# Nanobody design review: an HTH TetR-type protein

The target was an HTH tetR-type domain-containing protein, and the binder was a nanobody (VHH).

Target sequence: MSTPPLRKDAARNWRHIVEIARQYVDDGKSLQLNDVARTASIGVATVYRHFPTPEALLETVALPTIEKLLRRAEHALAEDDPWMALREFLAAVIEVLLTDPAVPPVFAAATDTLEHTGDLKRRLATAFAELLARAHAAGVIDSGVTESDMTPLMCGIAYAANIQSALDPTERATLGLRYLDLLLTGLHRP

Starting nanobody: EVQLVESGGGVVQPGGSLRLSCAASGFSLEYGFVYWYRQAAGIERELIASISYDDDTYYVDSVKGRFTISRDNSENTMYLQMNSLRAEDTGLYYCASYAFNEETGSPLRGYWGQGTLVTVSS

Modelled complex:
């Protein structure tokens, strides 16, 4: 019927640790393994066995959102209009950056601790490069715009939307999308 | 030591059903992400369905509503229930997983099965 009791308990502990970590991140709290262990009422050694570093835990929390972003990138690649395809992907990026606080630190990190994270980031980078290449080939985007220009511009838009402290997350995402469209008006070559 | 083994492939008529299985050994599927990929002749392998550790599911549009991914933790096995099968569903079906390996302490790593063949023909 069930897996061995020890395995079942370990899987339950793993999920509980991740759930607590998600709460910490959503609340703007620093993600420290000892604090998570205390909140979860799980031994510190058990937490470290599952997650050797806070970075591994943070990546684990962010992975479902990053997977969804990749699926949205793949959807954008199926769009025939190269400008609309590029806009669709960039809008998805802005939305994610402003709505899931686990994601920006994972993309900002110099190295990934999980193989899964690296695979998703690499696939996202490949999708973006293809979308941008299609826009260039069609002549619909400023010829001087590169992939390395766009990454800091997306971060800048997210930052600009986040400094509006009176706005809730939905309002900030809407503002970020408006900023994105202002930027894209300047880059668009219809 | 770590293995994913697919089974349940076969020949079926259009409109029929099959259930594919992906049995894991050496790690628990509860800790991870499970994927079903399909490879038709002359085409690159494509993701068709996935389930994350929080039970969130994804399906590509061509199988949505016809295929269901699920897991049975007591058997450490994932399933792909395929209904209303079409000729274009013919291909080699692979399961893959990113999962934590308790024995080595290795966090979420990628594992692949060898595939099971599905043929939809009249």
């Amino acid at each position: 019927m069930s897996t061995p009791p020890l395995r079942k308990d370990a899987a339950r502990n793993w999920r509980h640790i991740v759930e607590i970590a998600r709460q910490y991140v959503d609340d703007g709290k620093s993600l420290q393994l000892n604090d998570v262990a205390r909140t979860a009422s799980i031994g510190v050694a058990t937490v470290y066995r599952h997650f050797p570093t806070p970075e591994a835990l943070l990546e684990t929390v962010a992975l479902p959102t990053i997977e969804k972003l990749l699926r949205r990138a793949e959807h954008a690649l199926a769009e025939d209009d190269p400008w609309m395809a590029l806009r669709e992907f960039l809008a998805a990026v802005i939305e994610v950056l402003l709505t899931d606080p686990a994601v920006p630190p994972v993309f900002a990190a110099a190295t990934d601790t999980l193989e899964h994270t690296g695979d998703l980031k690499r696939r996202l980078a490949t999708a973006f490069a293809e979308l941008l290449a299609r826009a260039h080939a069609a002549g619909v985007i400023d010829s001087g715009v590169t992939e390395s220009d766009m990454t800091p511009l997306m971060c800048g838009i997210a930052y600009a939307a986040n400094i509006q402290s009176a706005l809730d997350p939905t309002e900030r995402a809407t503002l970020g999308l408006r900023y994105l469209d202002l930027l894209l008006t300047g880059l668009h070559r219809p | 030591e770590v293995q994913l083994v697919e089974s349940g492939g076969g020949v079926v008529q259009p409109g029929g059903s099959l259930r594919l299985s992906c049995a894991a050994s050496g790690f628990s599927l509860e800790y991870g992400f499970v994927y079903w990929y399909r490879q038709a002749a002359g085409i690159e392998r494509e993701l068709i369905a996935s389930i994350s550790y929080d039970d969130d599911t994804y399906y590509v549009d061509s199988v949505k509503g016809r295929f269901t991914i699920s897991r049975d933790n007591s058997e450490n096995t994932m399933y792909l229930q395929m209904n209303s099968l079409r000729a274009e569903d013919t291909g080699l079906y692979y399961c893959a997983s990113y999962a934590f390996n308790e024995e080595t302490g290795s966090p979420l790593r990628g594992y692949w099965g060898q595939g099971t063949l599905v043929t939809v023909s009249s």

The site was mostly helical. It ran from target R7, A11 and W14 past R49 and H50 to the T60–R71 stretch and a patch around E115 and H116. Numbering is sequential along each chain and follows no antibody scheme. All structures and binding effects described here were computed, not measured.

## 1. S28D, Y31F and Y58P

In CDR1, S28 had no stable contact, while Y31 lay against target A10, A11 and W14 and hydrogen-bonded to the A11 backbone. CDR2's Y58 rested on target R71. The variant ranked worse than the start, which remained the working design. In a shifted pose, D28 reached target R7, but F31 kept only A11 and P58 grazed R71. Reduced aromatic packing may have contributed.

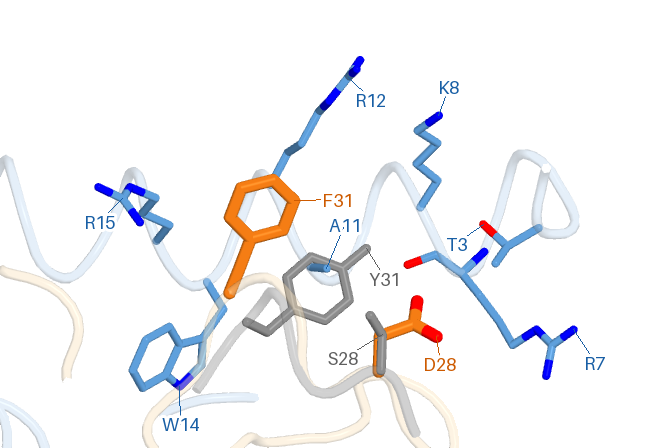
Y31F and S28D near target R7, A11 and W14, with the old binder overlaid on the new pose (old side chains gray, new orange, target blue). Here and below, any dashes link polar atoms that lie close in one sampled model; the description keeps to bonds found in a majority of the models.

## 2. G110K

The backbone of CDR3's G110 hydrogen-bonded to target E115. Lysine decreased predicted affinity. K110 only brushed E115, forming no salt bridge, so glycine's backbone freedom may have mattered more than an opposite charge.

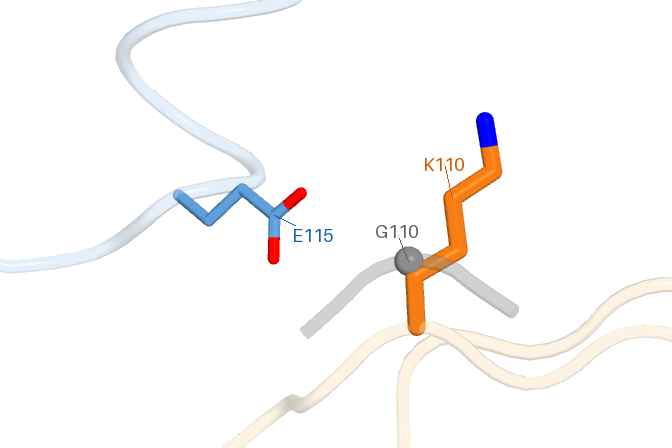
G110K beside target E115.

## 3. Y35T, Y98W and P107E

Binder Y35 hydrogen-bonded to target E67 and H116, binder Y98 to target D119, and binder P107 touched target L114. The variant ranked far worse and had no reliable pose. Losing both tyrosine hydroxyls was a plausible cause, though no mutation was isolated.

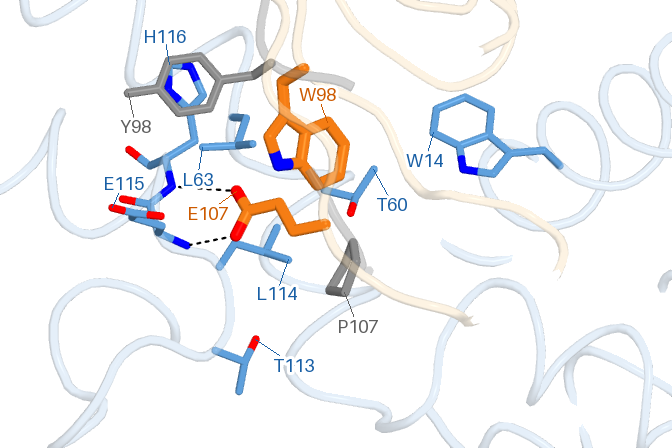
Y98W and P107E near target L114, E115 and H116.

## 4. F100E

F100 in CDR3 leaned on target H50. With glutamate there, predicted affinity decreased sharply. The binder could not be placed with confidence, suggesting that a carboxylate was a poor substitute for the ring's packing surface.

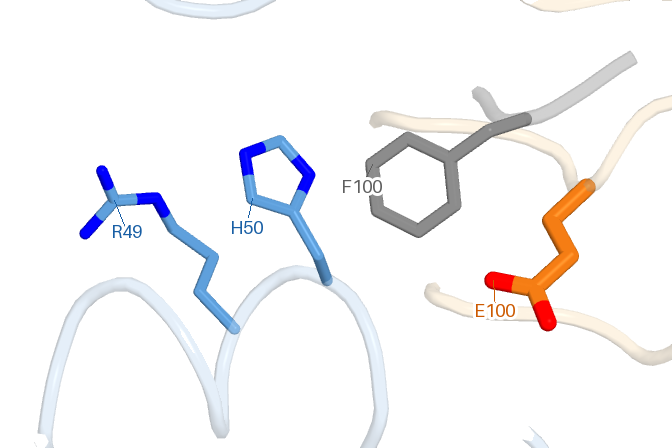
F100E near target R49 and H50, overlaid on the earlier design's pose.

## 5. Y35H, S50R and F100N

Binder Y35 bridged target E67 and H116, CDR2's S50 grazed E67, and binder F100 met target H50. This combination ranked far worse, leaving the pose uncertain. Removing the ring at 100 again looked costly, although either other mutation could have contributed.

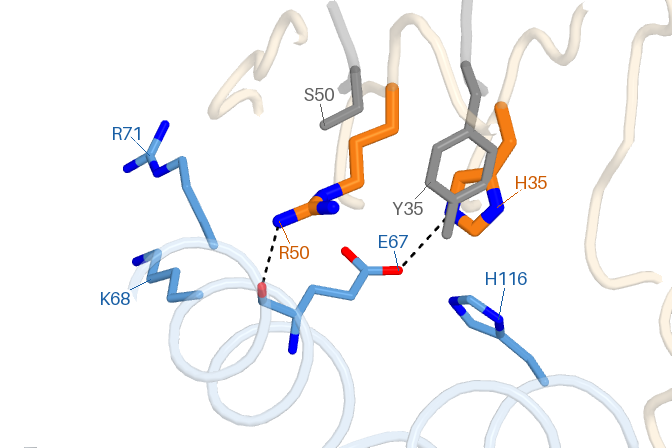
Y35H and S50R among target E67, K68, R71 and H116.

## 6. Y31D, D54I and Y58W

Binder Y31 covered target A10, A11 and W14, while in CDR2, D54 skimmed target P64 and Y58 met target R71. A large decrease in predicted affinity followed. No dependable pose emerged to explain it, but aspartate may have been ill suited to the largely nonpolar patch under Y31.

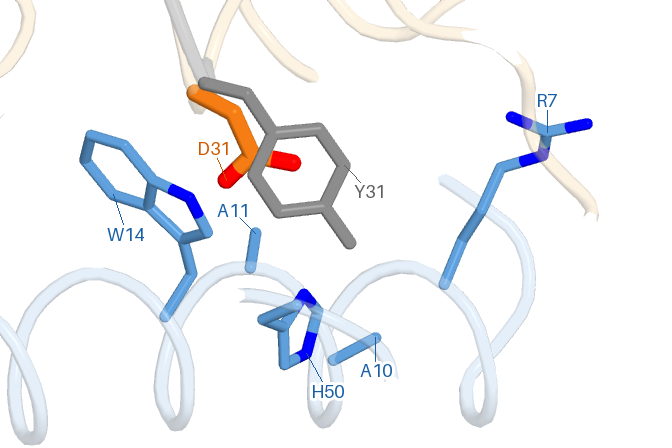
Y31D near target A10, A11 and W14, overlaid on the earlier design's pose.

## 7. Y58E, F100E and P107L

Binder Y58, F100 and P107 contacted target R71, H50 and L114, respectively. The variant ranked far worse, again without a trustworthy pose. F100E alone had been enough for such a drop, so little could be learned about its companions.

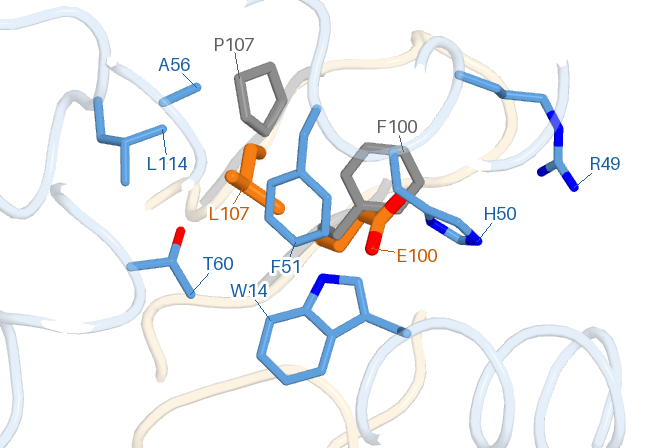
P107L and F100E near target W14, H50 and L114.

## 8. S28D, E30I and F100Y

Binder S28 had no lasting partner, and its CDR1 neighbor E30 touched target A11 and formed a salt bridge with R15. Binder F100 sat against target H50. Predicted affinity was essentially unchanged, and the starting design was kept. I30 lay against A11 and R15, Y100 hydrogen-bonded to H50, and D28 stayed free. The new contacts may have offset the lost salt bridge.

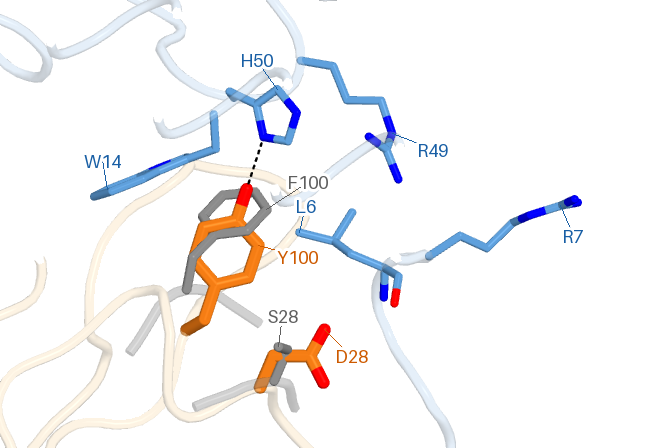
F100Y and S28D near target R7, W14 and H50.

## 9. S52D and D54N

In CDR2, S52 lacked a stable contact and D54 lightly touched target P64. The pair ranked better and was adopted into the working design. Both new residues skimmed P64, and D52 also approached target K68. Moving the negative charge toward that lysine may have helped, but such faint contacts did not establish a cause.

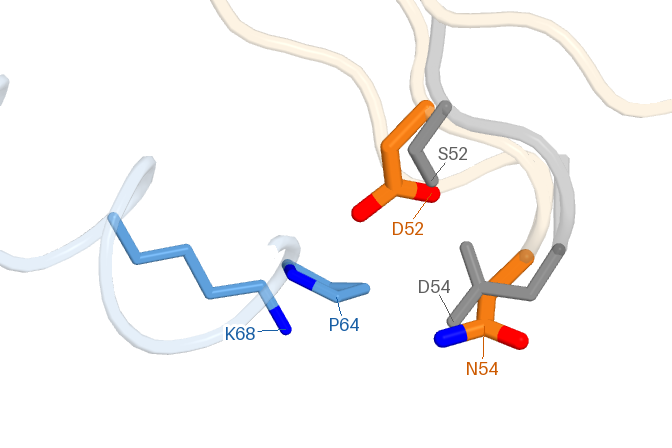
S52D and D54N beside target P64 and K68.

## 10. L108G

CDR3's L108 made only glancing contact with target E115. The variant ranked about level with the working design and was not kept. The pose shifted, G108 brushed target L114, E115 and H116, and binder E102 lost its salt bridge to target R7. The leucine apparently contributed little at this stage.

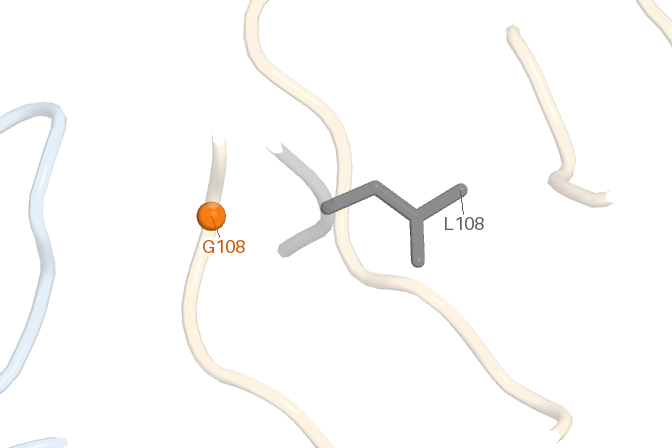
L108G, with no target residue close enough to be drawn.

## 11. S28R and S106R

Binder S28 now grazed target R7, and CDR3's S106 grazed target R49. Predicted affinity hardly moved, so neither arginine was retained. R28 found no steady partner, while R106 hydrogen-bonded to the backbone of target Y48 and R49 and lay along R49, H50 and P52. The cost of desolvating and ordering a long, charged side chain may have canceled those gains.

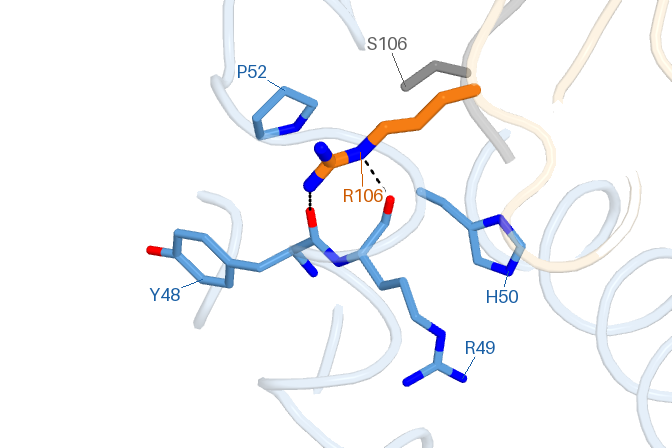
S106R beside target Y48, R49, H50 and P52.

## 12. F27D, E30I and F100Y

CDR1's F27 had no stable target contact. In the current working design, E30 only skimmed target A11 and F100 rested on target W14. Predicted affinity increased, and all three mutations were carried forward.

I30 settled against target A10 and A11, Y100 stayed on W14, and D27 remained unengaged. The pose shifted, giving binder Y53 hydrogen bonds to target R15 and the V61 backbone while binder Y31 left A11 and W14. E30I and F100Y had brought no gain in variant 8, so the difference could have come from F27D, the altered CDR2 or the absence of S28D.

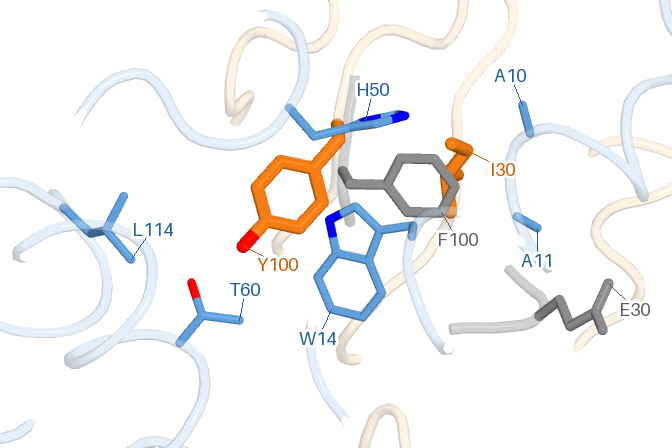
F100Y and E30I near target A10, A11, W14 and H50.

## 13. Y58F

Binder Y58 lay against target R71. Without its hydroxyl, the design ranked worse, and tyrosine stayed. F58 still covered R71, so local packing did not explain the result. Binder I30 lost target A10 and A11, and binder S28 lost a hydrogen bond to target R7, suggesting an indirect effect.

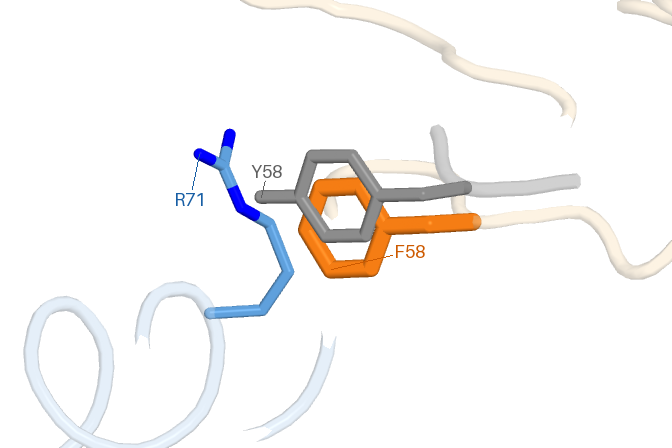
Y58F beside target R71.

## 14. G32I

G32 in CDR1 made no persistent contact. The isoleucine variant ranked better and became the working design. I32 packed against target W14, probably supplying nonpolar surface that glycine could not offer the indole. CDR3 also gained contacts, with Y100 reaching target H50 and the A10 backbone and T104 bonding to target R49, although some CDR1 and CDR2 contacts were lost.

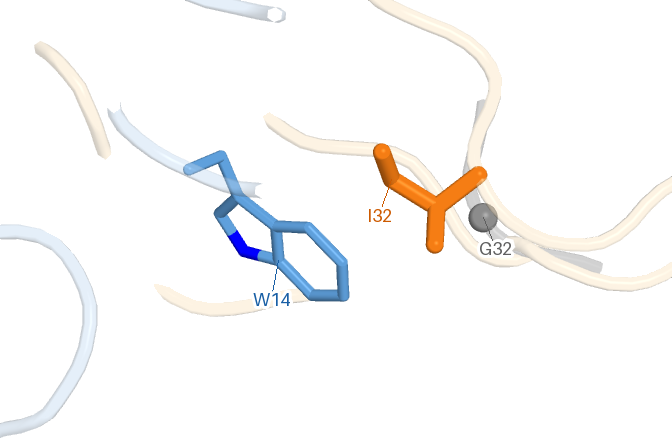
G32I beside target W14.

## 15. L29Y, G105Y and G110R

CDR1's L29 had no steady partner. In CDR3, G105 hydrogen-bonded through its backbone to target H50, and G110 brushed target E115. Predicted affinity decreased, and the variant was dropped.

Y29 remained unengaged. Y105 lay against target R49 and H50, but the backbone hydrogen bonds from binder residues 104–106 disappeared, and R110 came close to target R123. Either the lost bonds or charge repulsion could have been responsible.

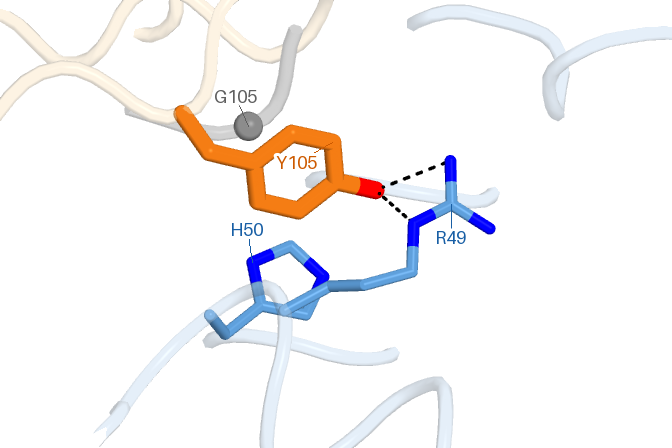
G105Y near target R49 and H50, with the old binder overlaid on the new pose.

## The final design and what the target favors

Variant 14 was the best overall and ranked far better than the start, with a confidently predicted interface. It carried F27D, E30I, G32I, S52D, D54N and F100Y.

Final nanobody: EVQLVESGGGVVQPGGSLRLSCAASGDSLIYIFVYWYRQAAGIERELIASIDYNDDTYYVDSVKGRFTISRDNSENTMYLQMNSLRAEDTGLYYCASYAYNEETGSPLRGYWGQGTLVTVSS

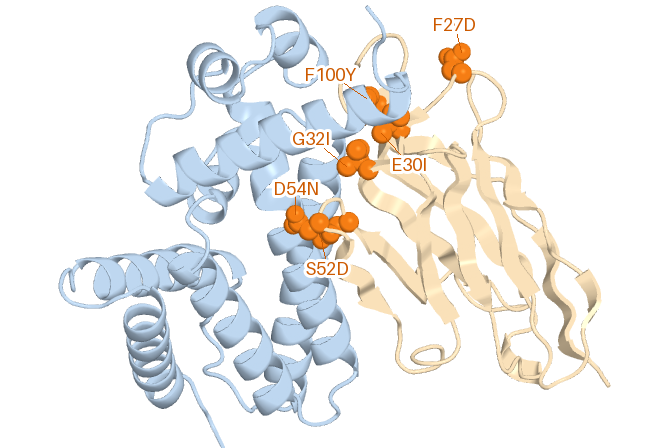
The final complex, with the target pale blue, the binder pale orange and side chains that differ from the start as orange spheres.

The predictions favored nonpolar and aromatic packing around target W14 and H50. This meant isoleucine at binder position 32, the only improvement isolated to one mutation, and phenylalanine or tyrosine at 100. Binder D52 with N54, and D27 with I30 and Y100, were supported only as groups.

Tyrosines carried much of the remaining modeled interface: binder Y35 bonded to target E67 and H116, Y53 covered target W14, V18, T60 and P64, Y58 met target R71, and Y98 met target H116. Binder D56 and E102 paired with target K68 and R7, while the backbone of binder residues 104–106 held target R49 and H50. Of these positions, only 58 was mutated alone, and even phenylalanine ranked worse there.

The predictions argued against glutamate at binder position 100 and positive charge at 110. Less directly, they discouraged replacing the interface tyrosines or putting a bulky side chain at 105.